Scientist: The target is a PilZ domain-containing protein, with this sequence: MKKPLFEIEDLDDTNRGEYRVTPSDDDHIKLIIAGKTVEVENISANGIAFKFVGNVKKATYKVTLEIGNSEKHRIECAIKVLRQAAPTYSGVLIDLSALDSKLIGQFIISSQKRAIRSGTAE

The starting binder is this nanobody: QVQLVESGGGLVQAGGSLRLSCAASGFSISPHSVYWYRQAPGKEREWVAAITKDGITKEYADSVKGRFTISRDNAKNTVYLQMNSLKPEDTAVYYCYVIAGRPYWGQGTQVTVSA

A model of the two together, with the target as the first chain:
Amino acid sequence: MKKPLFEIEDLDDTNRGEYRVTPSDDDHIKLIIAGKTVEVENISANGIAFKFVGNVKKATYKVTLEIGNSEKHRIECAIKVLRQAAPTYSGVLIDLSALDSKLIGQFIISSQKRAIRSGTAE
Amino acid sequence: QVQLVESGGGLVQAGGSLRLSCAASGFSISPHSVYWYRQAPGKEREWVAAITKDGITKEYADSVKGRFTISRDNAKNTVYLQMNSLKPEDTAVYYCYVIAGRPYWGQGTQVTVSA
């Protein structure tokens, strides 16, 4: 269902409409937030959930995101952290170019198709 | 084959202690943070404790602070949860969890605390 603009500002509810992918063994994903490597739990077209043992405040941080499977792509963007449920945090990826958004979308579709073919889709 | 196997659960009286172990095989835990979760009957799985790869930073859920201690022995590829002053509300299946390129869950170990 298409939603009004104002309803997509928050990623925190039970109907998070974006499709989220949990990386598989064949996926490469690395997330660096403010110079610190964090552990990616899942990713969607505009959001990412990660774990960090420590304290992450609700703020906007510089991000380096590496994604791929055979070819690796490096994306420089930002994350606006919106939810703190230590040790899990989540936020919206912002400052993405059109190319970077396309690369993330392709990664998500490719990861999903591989999981289906291997019979490991959850 | 990647596996996390929890052990050390059992039945214990309130006020007692148990030590849980999480042994990893098929990969090394050395470069990763390790997490303990628990799930009580009829409840959602909840985070309990976490430890960084170097063992220096440890974090706990408020409900277990001061009673539970997480530790690791990278040479044995194992993480521990020392649980003291146990309460009936600590009754749950306890799981270890690691992100090593992707998330991995253990099979869980039952802890039952009787009044």

Colleague: All the structures and binding outcomes here are predictions from modeled complexes of the two proteins, not measurements.

Scientist: Numbering sequentially along each chain, choose one label for the binder swap S33E: beneficial, detrimental or neutral.

Colleague: Detrimental, by a large predicted margin. S33, in the binder's CDR1 loop, makes a backbone hydrogen bond to target E39, and with glutamate there the binder has no reliable placement. A longer, negatively charged side chain may crowd the site or repel E39. The starting design remains our reference, the best so far.

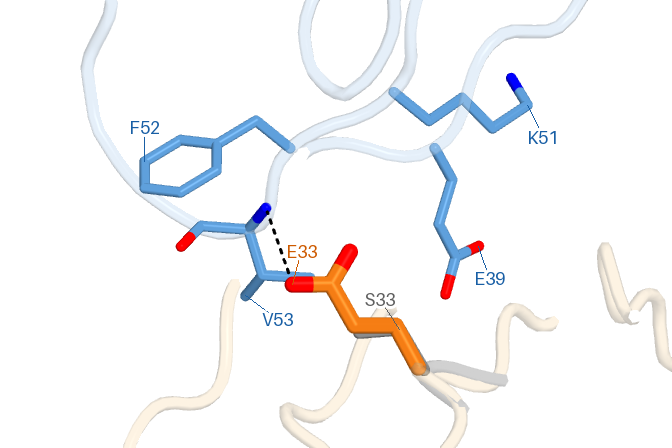
Binder swap S33E is shown with the old side chain in gray, the new one in orange, and target E39, K51, F52 and V53 in blue. Here and below, any dashes link polar atoms that lie close in one sampled model; the text goes by what most predictions agree on, which may be fewer bonds.

Scientist: Should the combination of H32Y and R102Y be avoided?

Colleague: Yes, predicted binding drops sharply. In the reference, H32 in CDR1 only grazes target E39, while R102 in CDR3 rests against target S24 and D25. With both changed to tyrosine, no convincing complex forms. This design alone cannot tell us which swap is responsible, and the pair is dropped.

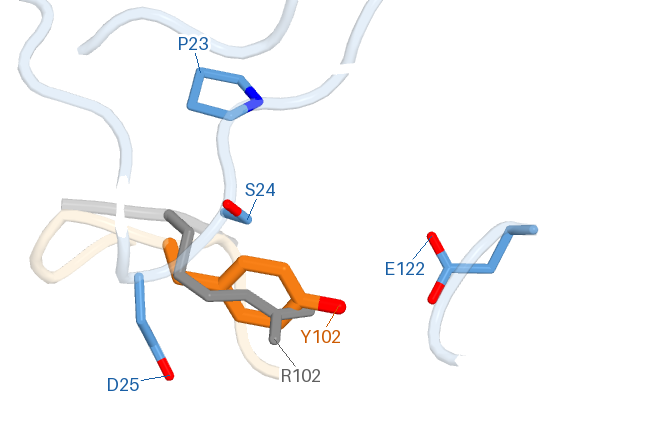
R102Y is overlaid on the reference pose, with target P23, S24, D25 and E122.

Scientist: Evaluate the effect of Y35P with E59D on affinity.

Colleague: Computed affinity decreases greatly. Y35 in CDR1 hydrogen-bonds to target E39 and lies against target K51, V53 and P87, whereas E59 in CDR2 just brushes target V53 and G54. The new design finds no dependable pose and is discarded. I suspect the proline, which removes both the aromatic ring and its hydroxyl and constrains the backbone, but the two swaps are not separated here.

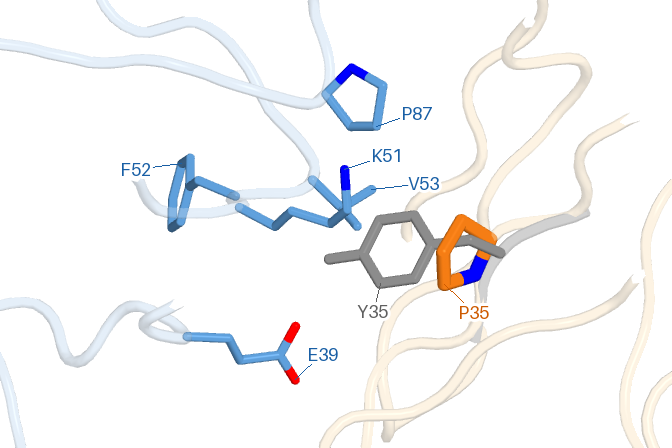
Y35P is overlaid on the reference pose, with target E39, K51, F52, V53 and P87.

Scientist: Can you tell me whether R102S improves affinity?

Colleague: No, predicted affinity is steady. The CDR3 arginine leans on target S24 and D25, while serine hydrogen-bonds to D25 through both backbone and side chain. Binder E59 also settles against target G54. The new polar contacts may make up for losing the long side chain, but the reference keeps R102.

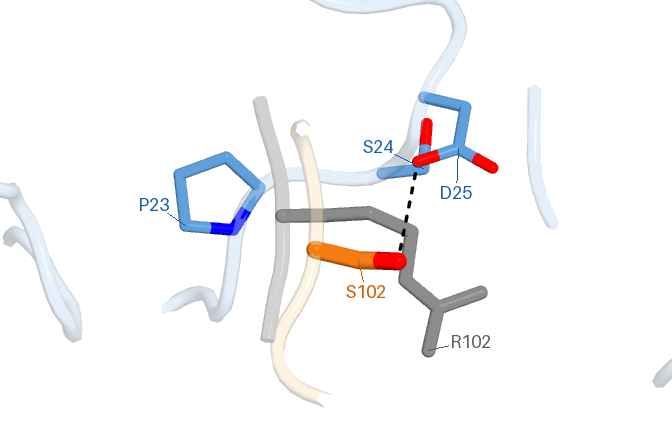
R102S is shown beside target P23, S24 and D25.

Scientist: Is T52N likely to strengthen binding?

Colleague: Yes, the prediction improves. Threonine and asparagine at this CDR2 position both sit against V53 in a target loop, so the contacts don't explain the gain. Asparagine's amide reaches farther and offers different hydrogen-bonding options, which might suit that loop. The T52N design becomes the reference.

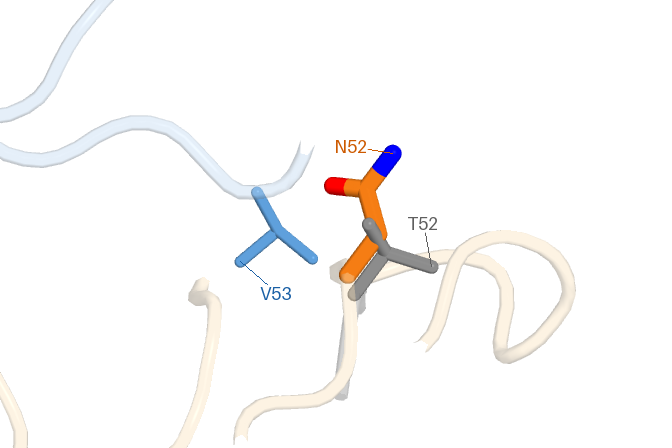
T52N is shown beside target V53.

Scientist: Which label fits I56K: beneficial, detrimental or neutral?

Colleague: Neutral, as modeled. Neither isoleucine nor lysine at this CDR2 position keeps a consistent contact with the target, so the added positive charge presumably has no partner. The reference is unchanged.

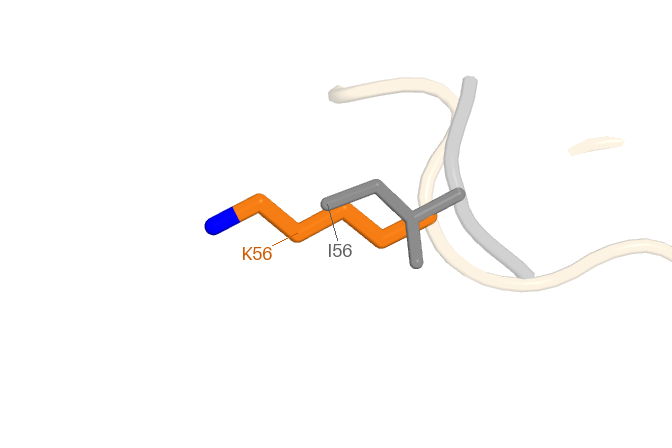
I56K is shown with no target residue near enough to draw.

Scientist: Should S33I together with I51W be avoided?

Colleague: Yes, expected binding falls steeply. Binder S33 has its backbone hydrogen bond to target E39, and I51 in CDR2 makes only glancing contact with target V53. With both enlarged, the binder cannot be placed with confidence. Isoleucine may crowd the interface, or tryptophan may disturb the nanobody's own packing. Neither is carried forward.

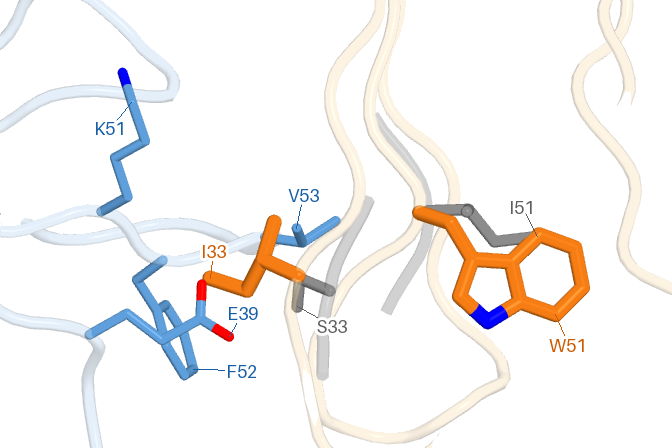
S33I and I51W are overlaid on the reference pose, with target E39, K51, F52 and V53.

Scientist: How does H32Y with A100P affect affinity?

Colleague: Predicted affinity increases. Binder Y32 grazes target E39 just as histidine does, and position 100 in CDR3 has no lasting target contact before or after. The gains appear elsewhere: binder N52 hydrogen-bonds to the backbone of target V53, and binder R102 adds contact with target P23 and a salt bridge to target D25. Proline may hold CDR3 in a favorable shape, although neither swap can be credited alone. Both join T52N in the new reference. Since Y32 is accommodated here, R102Y looks the likelier cause of the earlier paired loss.

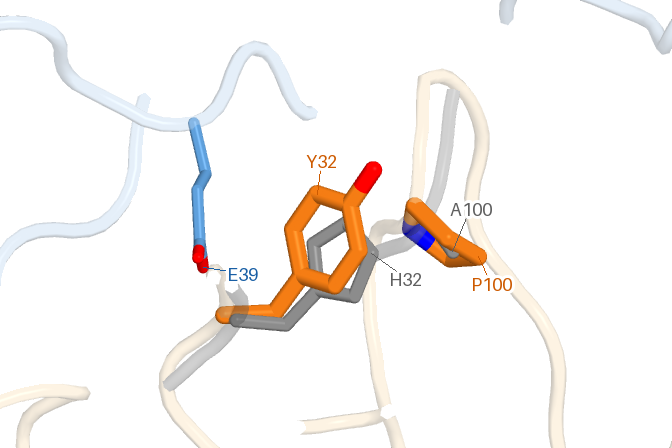
H32Y and A100P are shown with target E39.

Scientist: Does P31I combined with I56K improve affinity?

Colleague: No, computed affinity stays about level. Binder positions 31 in CDR1 and 56 in CDR2 make no sustained contact with the target in either form. Binder N52 loses its hydrogen bond to the target V53 backbone, with no evident cost. The reference stands.

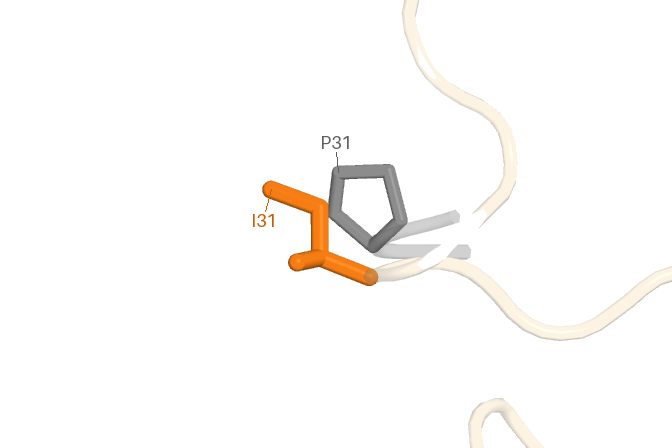
P31I is shown with no target residue in drawing range.

Scientist: Is I51V with N52T likely to strengthen binding?

Colleague: No, it is predicted to weaken it. Valine at binder position 51 skims target V53, as isoleucine does. Threonine at 52 still rests on V53 but lacks asparagine's hydrogen bond to its backbone. This reverses a swap that helps on its own, so N52T is the likelier cause, though I51V may contribute. The reference retains I51 and N52.

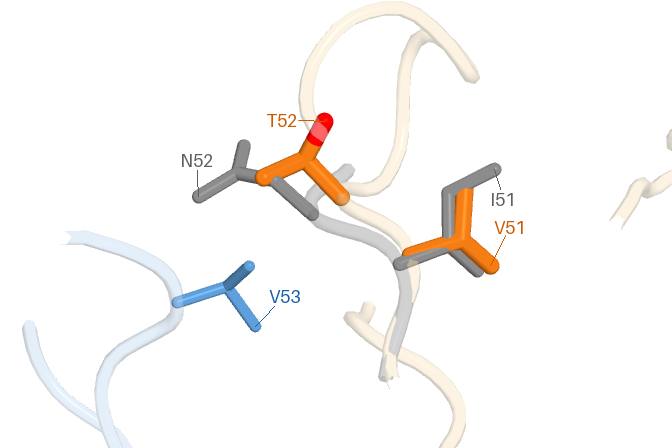
N52T and I51V are shown beside target V53.

Scientist: Would you call R102F beneficial, detrimental or neutral?

Colleague: Strongly detrimental in the prediction. Binder R102 lies along target P23, S24 and D25 and pairs its positive charge with D25. Phenylalanine leaves the binder without a credible pose. Because serine is tolerated in the starting design, charge alone is an unlikely explanation. More plausibly, this loop accepts a flexible or small polar partner for D25 and fits a rigid aromatic ring poorly. R102 stays.

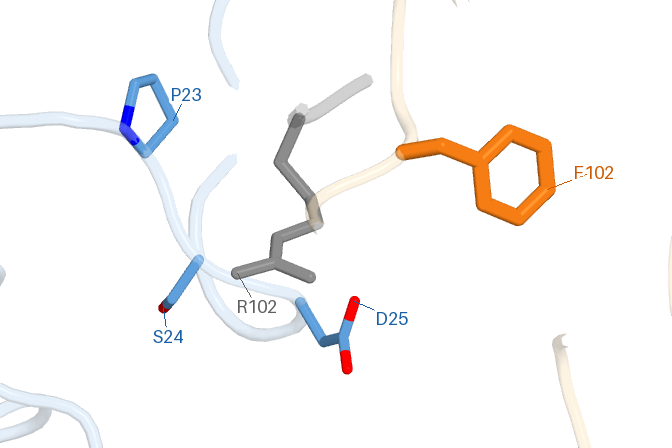
R102F is overlaid on the reference pose, with target P23, S24 and D25.

Scientist: Should the binder swap K53N be avoided?

Colleague: Not necessarily; it is modeled as neutral. Neither lysine nor asparagine at this CDR2 position engages the target consistently, which suggests the charge matters little there. The reference keeps its lysine.

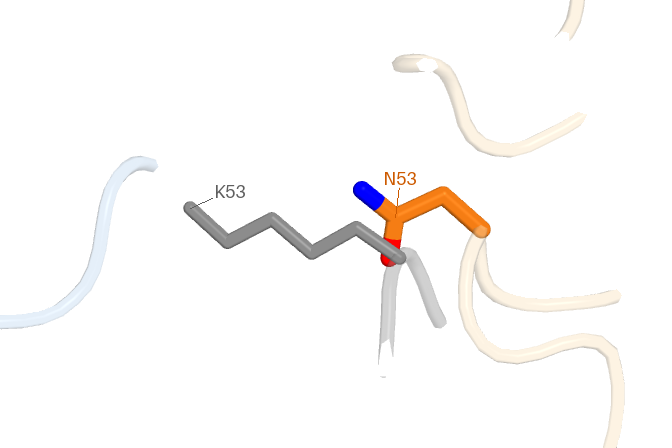
K53N is shown with no target residue close enough to include.

Scientist: Evaluate what G101N does to affinity.

Colleague: Expected affinity decreases. G101 in CDR3 lightly touches target P23 and I29, whereas asparagine hydrogen-bonds to the backbone of target D25. That new bond doesn't account for a loss. Glycine may permit a loop shape that is harder to adopt with a side chain, at a cost the bond cannot repay. G101 is retained.

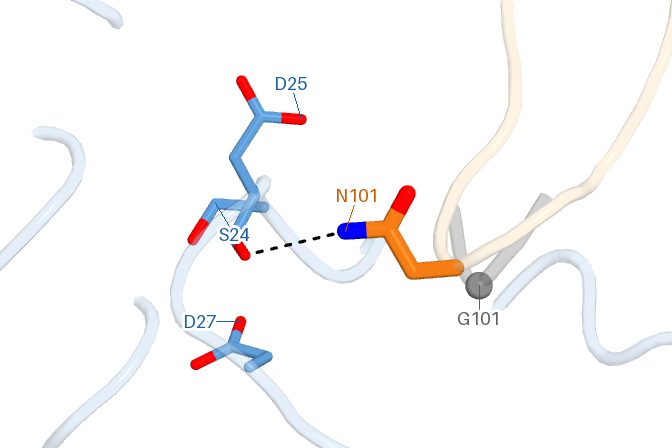
G101N is shown with target S24, D25 and D27.

Scientist: Tell me whether I56K alone improves the affinity of the current reference.

Colleague: No, predicted affinity is again steady, and the swap is not adopted. Binder position 56 still has no persistent target contact. The hydrogen bond from binder N52 to the target V53 backbone disappears once more without a clear penalty, so that bond is probably not the whole reason asparagine is favored.

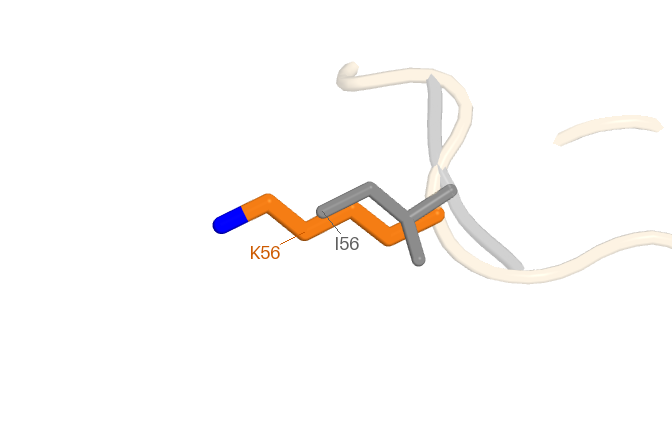
I56K is shown, with target residues too distant to draw.

Scientist: Is Y35G likely to strengthen binding?

Colleague: No, it is expected to weaken it severely. Glycine removes the binder side chain that hydrogen-bonds to target E39 and nestles against target K51, V53 and P87, and no well-defined complex remains. This single swap isolates the importance of Y35, whose ring and hydroxyl seem well matched to a patch that mixes nonpolar and charged groups. The reference keeps it.

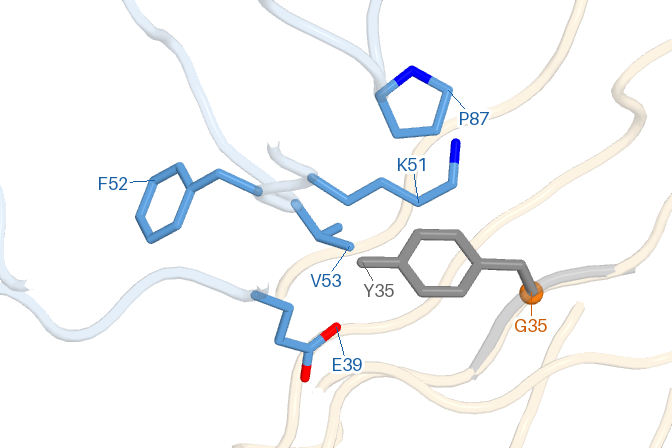
Y35G is overlaid on the reference pose, with target E39, K51, F52, V53 and P87.

Scientist: Choose a label for P103V: beneficial, detrimental or neutral.

Colleague: Detrimental, with a large computed loss. Both residues at this CDR3 position sit against target T22, but with valine the neighboring binder R102 loses contact with target P23. That modest change hardly explains so large a drop. Proline's ring may be needed to set the backbone shape of the loop. P103 stays.

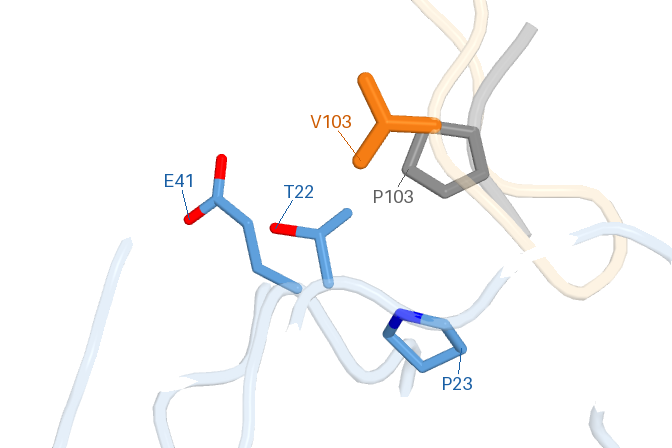
P103V is shown with target T22, P23 and E41.

Scientist: Should S33T with Y97D be avoided?

Colleague: Yes, predicted binding drops heavily, and the binder has no trustworthy placement. In the reference, binder S33 makes its backbone bond to target E39, while Y97 in CDR3 hydrogen-bonds to target E41 and lies against target K51. Aspartate gives up the ring and brings a negative charge toward E41, and threonine's extra methyl may crowd position 33. Either could be responsible, and neither is kept.

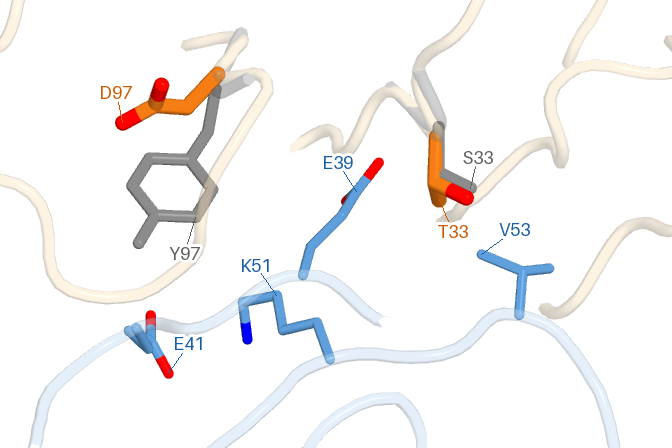
S33T and Y97D are overlaid on the reference pose, with target E39, E41, K51 and V53.

Scientist: Which design is best overall?

Colleague: The one carrying H32Y, T52N and A100P. It is predicted to bind far better than the start, with moderate confidence in its modeled interface. Its sequence is: QVQLVESGGGLVQAGGSLRLSCAASGFSISPYSVYWYRQAPGKEREWVAAINKDGITKEYADSVKGRFTISRDNAKNTVYLQMNSLKPEDTAVYYCYVIPGRPYWGQGTQVTVSA

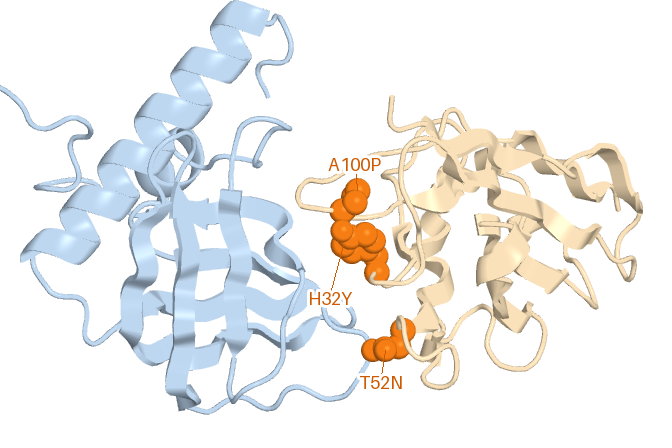
The whole final complex is shown with the target in pale blue, the binder in pale orange, and side chains that differ from the start as orange spheres.

Scientist: What does this target want from a binder?

Colleague: The predictions favor tyrosines facing the target's charged strand residues. Binder Y35, Y37 and Y97 hydrogen-bond to target E39, K51 and E41 respectively, although only Y35 is tested alone. Beside them, the small serine is the safest choice at binder position 33, since every design that enlarges it fares far worse.

Around target V53, the binder presents A50, N52, T57 and E59, with asparagine preferred over threonine at 52, while framework W47 covers target A86 and P87. The target loop from T22 to D25 is met by binder R102, P103 and Y104. There the predictions favor a partner for D25 at 102, either arginine or, in the starting design, serine, flanked by glycine at 101 and proline at 103. Binder Y32 and P100 help as a pair, apparently indirectly, while the swaps at binder positions 31, 53 and 56 make little difference.

The predictions argue against removing the binder's Y35 ring, placing an aromatic residue at 102, or replacing G101 or P103, even when a contact is kept or a hydrogen bond gained. They also suggest keeping new acidic side chains away from target E39 and E41.